# Side-chain substitutions in a nanobody modeled against a TubC docking domain protein

The target is a TubC N-terminal docking domain-containing protein from Bacillaceae, and the sequence used may be just one of its domains.

Target sequence: MICSILRQVEQYGSVLSKEGDRLKVENPGALPDLLKQQIRLHKPKLLEYFSLEEQARNSGWLVYPYGECFEKHVALYSYVFIFAEQNDTYTVWRGTWHDNSHPSKEKIIVEMVDLKTALQRAENYVKWFQK

Starting nanobody: QVQLQESGGGLVQAGGSLRLSCAASGRTLSSYTTGWFRQAPGKEREFVAAVLRYVPKTYNADSVKGRFTISRDNAKNTVSLQMNSLKPEDTAVYYCAATRSLRLTLENVEYWGQGTQVTVSS

Predicted starting complex, target first:
């Protein structure tokens, strides 16, 4: 739902962002009424998402478009990813690639949790891994 | 709905190369873990290779490791399989497959292509 809203806003040539405790829509006249209604309906979740996105960026995560993936390079060949799933849930996993054909190690850290939990579990894993 | 269309199959001599392509319509493949399965006559369909959703990380079946390379072109909305050092044992129908799951398995495939024949002669 969050990723879908963010994608649709960009498809209509607009930008959705957080400004303090409020959502800001650039060029709101470009958006269909149904999309505007979805933004209003999900305002608390969108604000939470933007807050968590900002926290992730400040902690060194690369954030992919529409919040679909968060990536952190944790060792020379090792990465931790947070993948958006359906229903506003996220999966955290780690992989190690010495070449592009097959990972030498991989692990699912947690599946199908909210973004706040995913970030917490991912950061705990990274802290452990880099200890 | 996503529709997947394979191309690039054919007849090739052992030791040769082929490049398979899978084009998608309807939805962007970047949000799907996408890859290839193959089925030889009289055998079960087996995993070959996949590229993960969003990120350019891949994995291959052991039988093709070092010989096959999978890649995704987000601009063309395609996934390709470069097959080198082909062996008669690689003869099969190759199917493009996509899932929203992290891993591509027979049980979690959401969309299948119709298949393309690869024949490797000795």
């Amino acid at each position: 739902m969050i990723c879908s809203i963010l994608r649709q806003v960009e498809q209509y040539g607009s930008v959705l962002s957080k400004e303090g405790d409020r959502l800001k829509v650039e060029n709101p006249g470009a958006l269909p009424d149904l999309l505007k209604q979805q933004i209003r309906l999900h305002k608390p979740k969108l604000l939470e998402y933007f807050s968590l996105e900002e926290q992730a960026r400040n902690s060194g995560w690369l954030v992919y478009p529409y919040g679909e993936c968060f990536e952190k390079h944790v060792a020379l060949y090792s990465y931790v990813f947070i993948f958006a799933e359906q229903n506003d849930t996220y999966t955290v996993w780690r992989g190690t690639w010495h070449d592009n054909s097959h990972p030498s190690k991989e692990k699912i850290i947690v599946e199908m949790v909210d973004l706040k939990t995913a970030l917490q579990r991912a950061e705990n894993y990274v802290k452990w891994f880099q200890k | 709905q996503v529709q997947l269309q394979e191309s690039g199959g054919g007849l090739v001599q052992a030791g040769g190369s082929l490049r398979l392509s899978c084009a998608a319509s309807g939805r962007t493949l970047s949000s799907y873990t996408t890859g290839w399965f193959r089925q030889a006559p009289g055998k079960e369909r087996e995993f070959v290779a996949a590229v993960l959703r969003y990120v350019p990380k891949t994995y291959n079946a052991d039988s093709v490791k070092g010989r096959f390379t999978i890649s995704r072109d987000n601009a063309k909305n395609t996934v390709s399989l470069q097959m080198n050092s082909l062996k008669p044992e690689d003869t099969a129908v190759y199917y493009c497959a996509a899932t929203r799951s992290l891993r591509l398995t027979l049980e979690n495939v959401e969309y299948w292509g119709q298949g393309t024949q690869v024949t490797v002669s000795s």

The site spans target strands bearing Phe81, Phe83, Glu85, Trp93 and Glu106, along with loop residues including Tyr64, Glu68, Trp97 and His102. The nanobody approaches mainly through CDR2 and CDR3. Numbering is sequential along each chain and follows no antibody scheme. All structures are computed, so every effect on binding is a prediction, not a measurement.

Each step makes one nanobody substitution in the current lead, initially the starting sequence.

## 1. Arginine 53 to aspartate

In CDR2, Arg53 rests on target Phe83, hydrogen-bonds to the Ala84 backbone and forms a salt bridge with Glu85. The substitution is predicted to be strongly deleterious and is discarded. The variant cannot be placed reliably, probably because a negative charge replaces the positive partner of Glu85.

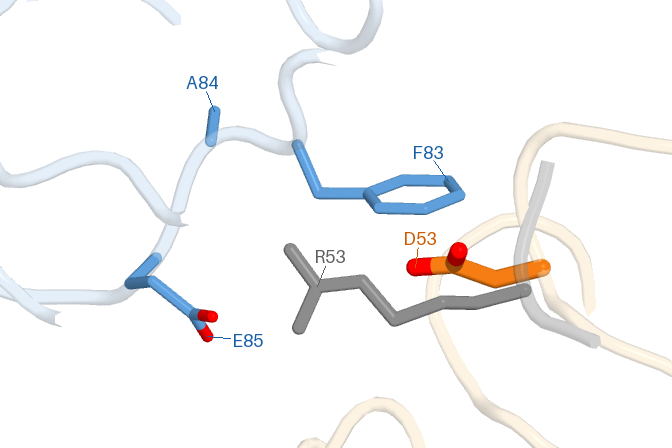
Arginine 53 to aspartate, overlaid on the earlier pose near Phe83, Ala84 and Glu85, with the old side chain gray, the new one orange and target residues blue. In every panel, a dashed line is a polar contact in that particular model; a bond that most other predictions lack is treated as absent in the text.

## 2. Arginine 100 to glutamine

Arg100, in CDR3, only grazes target Gln86. Glutamine is expected to reduce affinity, so arginine stays. The variant's binding mode is uncertain, and so faint an original contact does not explain the loss.

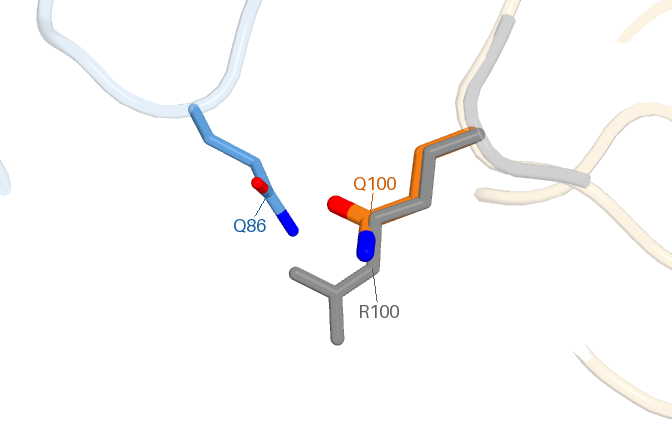
Arginine 100 to glutamine, beside target Gln86.

## 3. Valine 55 to leucine

Val55 of CDR2 sits against target Tyr64, Phe81 and Phe83. Leucine is predicted to improve binding greatly, and this variant becomes the current lead. It keeps those contacts and reaches Cys69, suggesting that a longer aliphatic side chain better fills this hydrophobic patch.

The pose also shifts, which may contribute. Nanobody Phe47 now meets target His102, nanobody Tyr59 meets target Ser101, and nanobody Tyr54 hydrogen-bonds to the Ala84 backbone. Meanwhile, nanobody Leu52, Lys57 and Thr58 lose contacts with target Trp93, Tyr79 and Trp97, respectively.

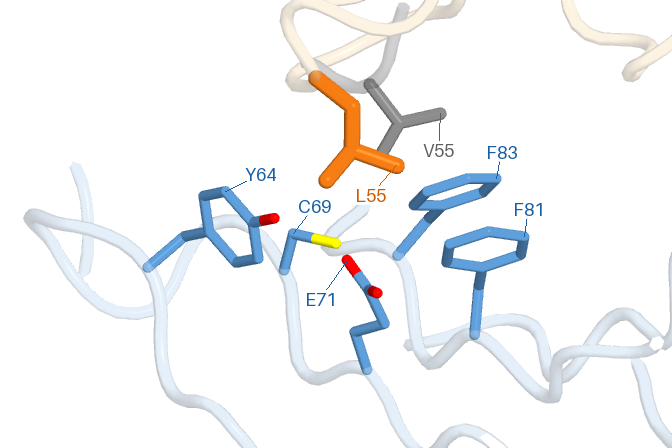
Valine 55 to leucine, among target Tyr64, Cys69, Glu71, Phe81 and Phe83.

## 4. Threonine 58 to glutamine

Thr58, in CDR2, brushes target Asn100. The substitution is predicted to be neutral and is not kept. Glutamine makes similarly little contact, as might be expected at a peripheral position, although nanobody Ser101 now touches target Trp93.

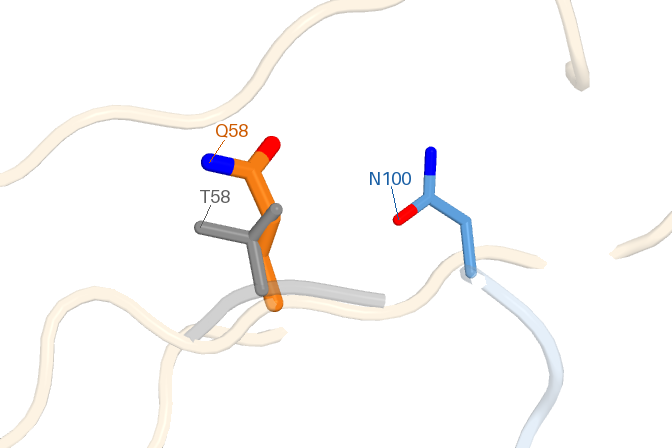
Threonine 58 to glutamine, near target Asn100.

## 5. Leucine 102 to tryptophan

Leu102 of CDR3 nestles among target Phe81, Phe83, Trp93, Trp97 and Glu106, and its backbone hydrogen-bonds to Glu106. Tryptophan is predicted to impair binding severely, so leucine remains. No dependable pose emerges, perhaps because the rigid indole is too large for a space that leucine already fills.

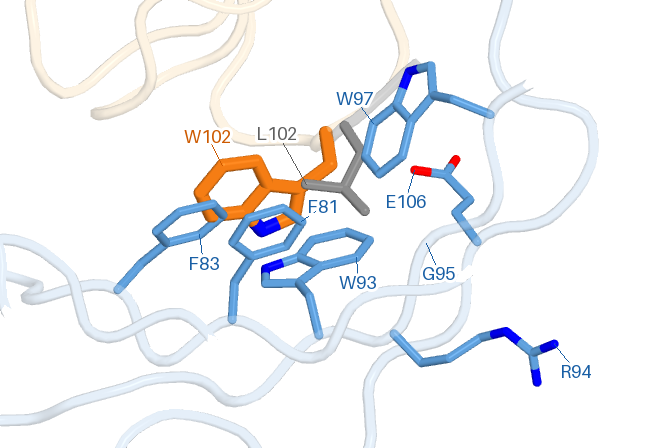
Leucine 102 to tryptophan, overlaid on the earlier pose among target Phe81, Phe83, Trp93, Trp97 and Glu106.

## 6. Arginine 53 to tryptophan

In the current lead, Arg53 lies on target Phe83 and pairs with Glu85. A large reduction in affinity is expected, and the variant is dropped. Its placement is unresolved. Like aspartate, tryptophan cannot form the salt bridge, which suggests that the positive charge matters and that bulk cannot replace it.

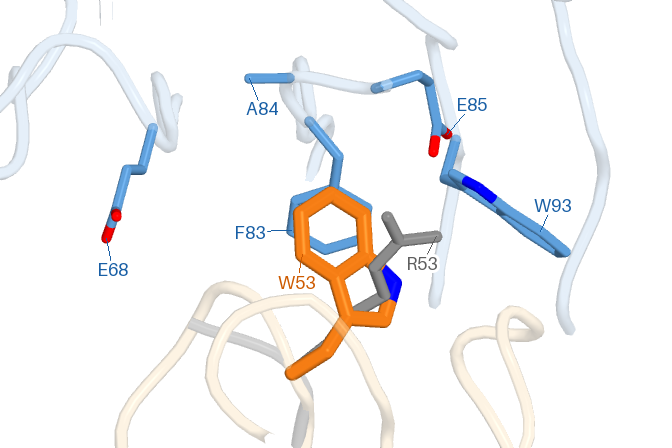
Arginine 53 to tryptophan, overlaid on the earlier pose near target Phe83, Ala84 and Glu85.

## 7. Tyrosine 54 to arginine

Tyr54, in CDR2, contacts target Glu68, Cys69 and Phe83 and hydrogen-bonds to the Ala84 backbone. The substitution is predicted to be deleterious and is set aside. Arginine retains most of these interactions and adds a salt bridge with Glu68, but it loses Cys69 and comes close to target Arg7. Poorer packing and charge repulsion may outweigh the new ion pair.

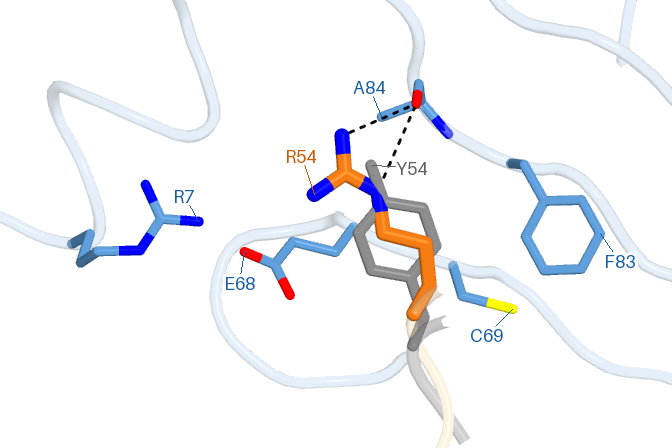
Tyrosine 54 to arginine, with target Arg7, Glu68, Cys69, Phe83 and Ala84.

## 8. Arginine 103 to serine

Arg103 of CDR3 lies along target His102, Pro103 and Glu106. It hydrogen-bonds to His102 and the Pro103 backbone, while its own backbone bonds to Glu106. Serine is expected to enhance affinity, and the variant becomes the current lead. It still touches His102 and Pro103 and keeps the backbone bond, while its hydroxyl now hydrogen-bonds to Glu106. A compact donor may fit here with less crowding than a long, flexible chain.

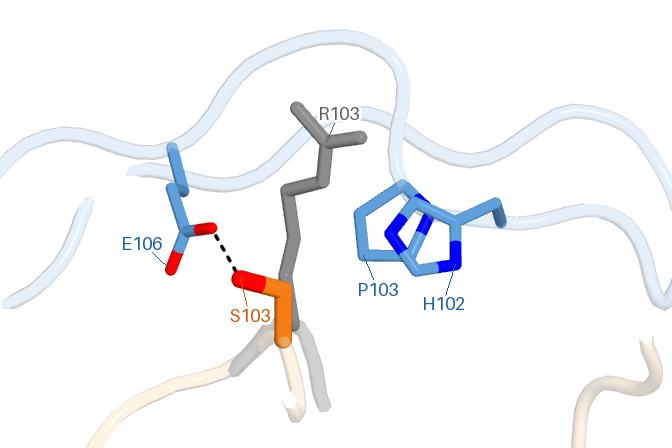
Arginine 103 to serine, against target His102, Pro103 and Glu106.

## 9. Serine 101 to glutamate

Nanobody Ser101, in CDR3, leans on target Trp93. Glutamate is predicted to be strongly deleterious, so serine is retained. The Trp93 contact persists and does not account for the result. One possibility is that a carboxylate is poorly tolerated beside an aromatic ring and near target Glu106.

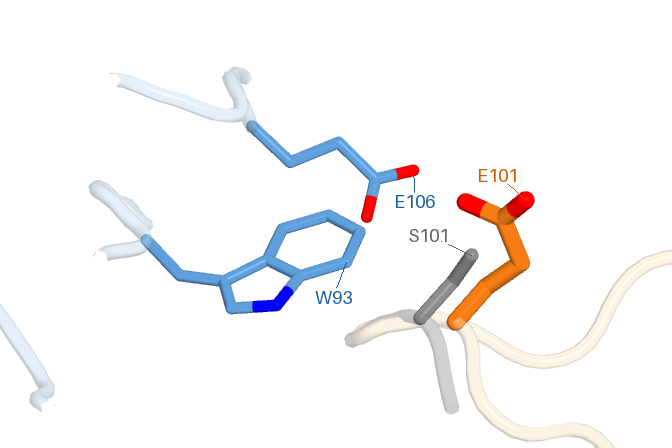
Serine 101 to glutamate, with target Trp93 and Glu106.

## 10. Lysine 57 to arginine

Lys57 of CDR2 rests against target Trp97. Arginine is predicted to be beneficial and is carried into the current lead. Its partner is still Trp97, so no new contact explains the gain, though the flat guanidinium group may lie against the indole more favorably than lysine's amine.

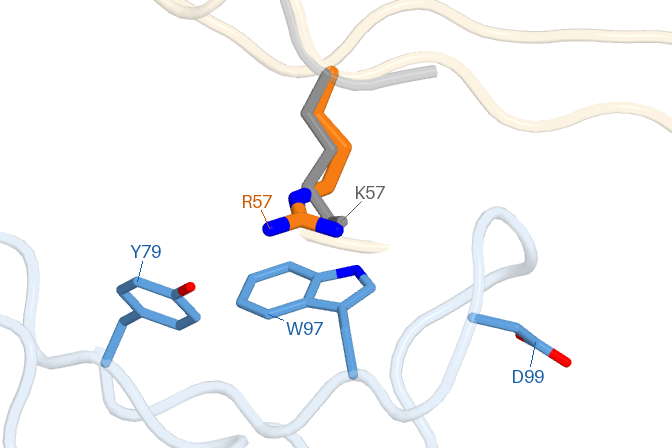
Lysine 57 to arginine, near target Tyr79, Trp97 and Asp99.

## 11. Serine 103 to threonine

Nanobody Ser103 touches target His102 and Pro103 and hydrogen-bonds to Glu106 through both backbone and side chain. Threonine is predicted to impair binding and is not adopted. The hydrogen bonds survive, but contact with Pro103 is lost, suggesting that even an added methyl group disturbs the fit.

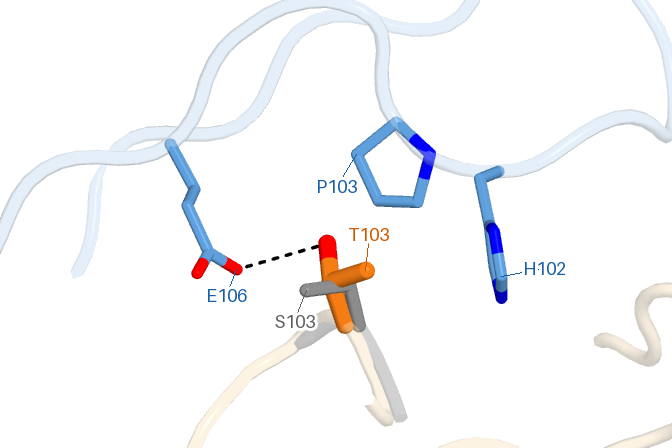
Serine 103 to threonine, beside target His102, Pro103 and Glu106.

## 12. Arginine 27 to lysine

Arg27, in CDR1, makes glancing contact with target Gln86. No appreciable change in affinity is expected, and the current lead stands. Lysine preserves both the charge and the marginal contact, which probably makes the two interchangeable here.

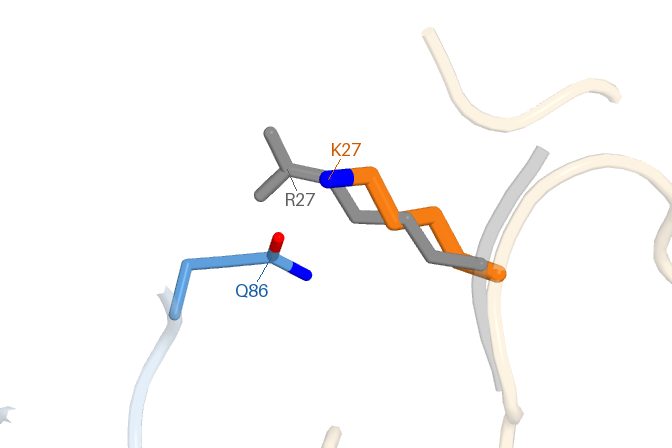
Arginine 27 to lysine, near target Gln86.

## 13. Tyrosine 54 to serine

Tyr54 still lies against target Glu68, Cys69 and Phe83 and bonds to the Ala84 backbone. Serine is expected to reduce affinity, so tyrosine stays. The smaller residue loses Cys69 and the Ala84 bond, and nanobody Tyr59 gives up its packing and hydrogen bond with target Trp97. Since arginine also loses Cys69, the broad aromatic ring seems to cover this surface better than either replacement.

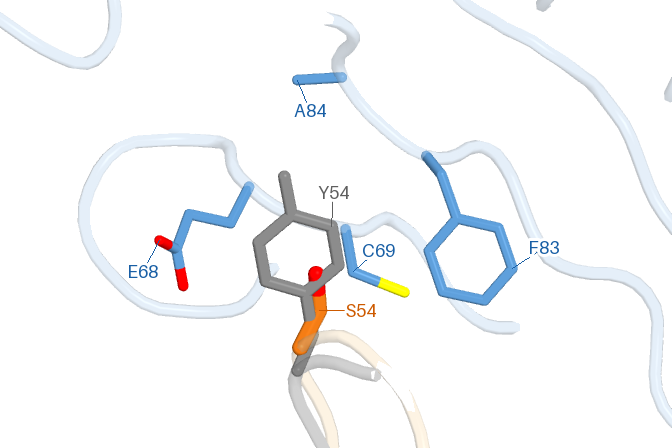
Tyrosine 54 to serine, with target Glu68, Cys69, Phe83 and Ala84.

## 14. Arginine 100 to glutamine

In the current lead, Arg100 skims target Glu85, Trp93 and Met112. The substitution is again predicted to be deleterious and is discarded. Glutamine remains loosely near Glu85 and Trp93 but no longer reaches Met112. These light contacts explain little, although both tests would fit a longer-range attraction between arginine and acidic target residues.

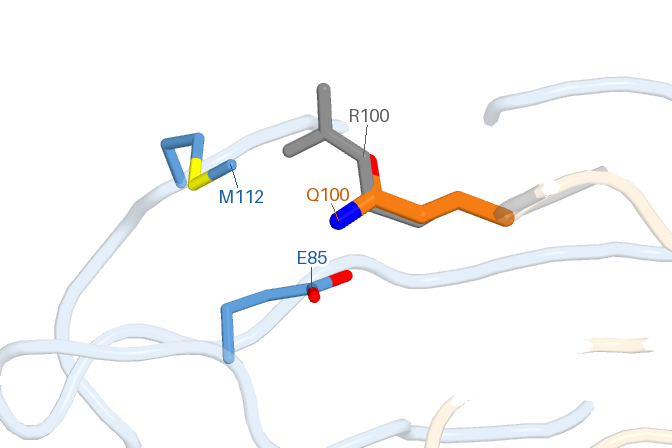
Arginine 100 to glutamine, near target Glu85 and Met112.

## 15. Serine 103 to arginine

This substitution restores the starting residue where nanobody Ser103 touches target His102 and Pro103 and hydrogen-bonds to Glu106. It is predicted to impair binding sharply, and serine is kept. Arginine contacts Pro103 and Glu106 and bonds to the Pro103 backbone, but loses His102 and the side-chain bond to Glu106. Nanobody Arg57 gains target Tyr79, while nanobody Tyr59 disengages from target Trp97. As with threonine, a larger residue appears to unsettle the local fit.

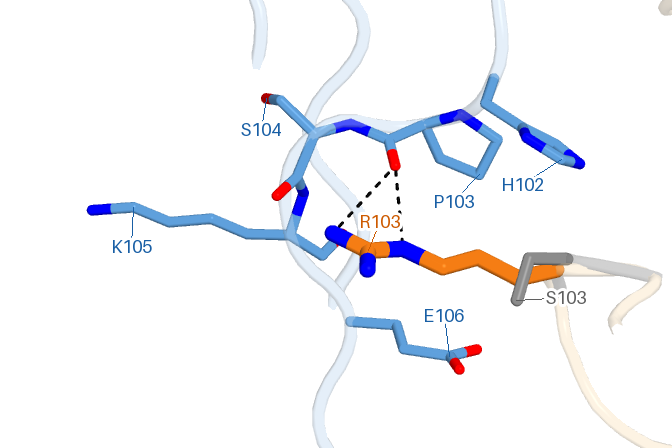
Serine 103 to arginine, along target His102, Pro103, Ser104, Lys105 and Glu106.

## 16. Leucine 102 to asparagine

Nanobody Leu102 is cradled by target Phe83, Trp93, Trp97 and Glu106, with a backbone hydrogen bond to Glu106. Asparagine is expected to reduce affinity greatly and is not retained. Modeling yields no trustworthy complex. Asparagine is close to leucine in size but polar, so together with the tryptophan result, this suggests that both size and hydrophobicity matter.

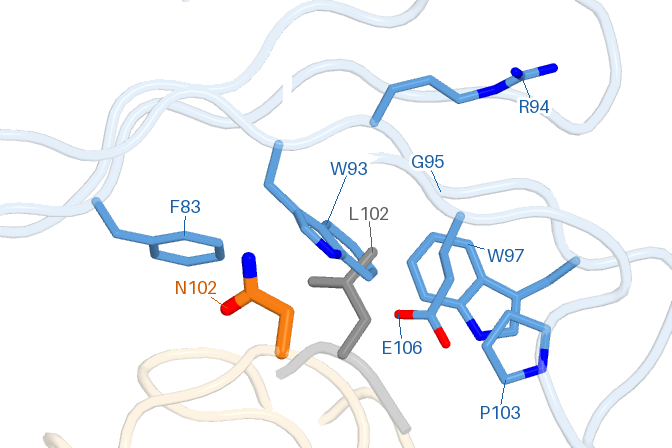
Leucine 102 to asparagine, overlooking target Phe83, Trp93, Trp97 and Glu106.

## The resulting design and what the target favors

The best design combines valine 55 to leucine, arginine 103 to serine and lysine 57 to arginine. It is predicted to bind far better than the starting nanobody, and its interface is modeled with confidence.

Final nanobody: QVQLQESGGGLVQAGGSLRLSCAASGRTLSSYTTGWFRQAPGKEREFVAAVLRYLPRTYNADSVKGRFTISRDNAKNTVSLQMNSLKPEDTAVYYCAATRSLSLTLENVEYWGQGTQVTVSS

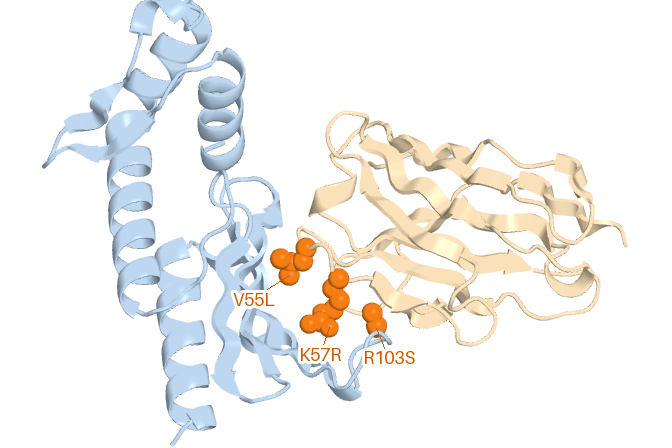
The whole final complex, with the target pale blue, the nanobody pale orange and side chains that differ from the start as orange spheres.

The predictions favor medium-sized aliphatic side chains on the target's aromatic surface: nanobody Leu55 against Tyr64, Cys69 and Phe81, and nanobody Leu102 among Phe83, Trp93 and Trp97. In CDR2 they also favor Arg53 paired with target Glu85, the Tyr54 ring across target Cys69 and Phe83, and Arg57 on target Trp97. In CDR3 they prefer a small hydroxyl at position 103 to bond with target Glu106, and arginine over glutamine at position 100. Nanobody Phe47, Leu52, Tyr59 and Leu104 add contacts around target Trp97 and His102 but are untested, while positions 27 and 58 tolerate the replacements tried.

On the nanobody, the predictions argue against removing the positive charge at 53 or 100, giving up the ring at 54, placing an acid at 101, putting a bulky or polar residue at 102, or enlarging the serine at 103.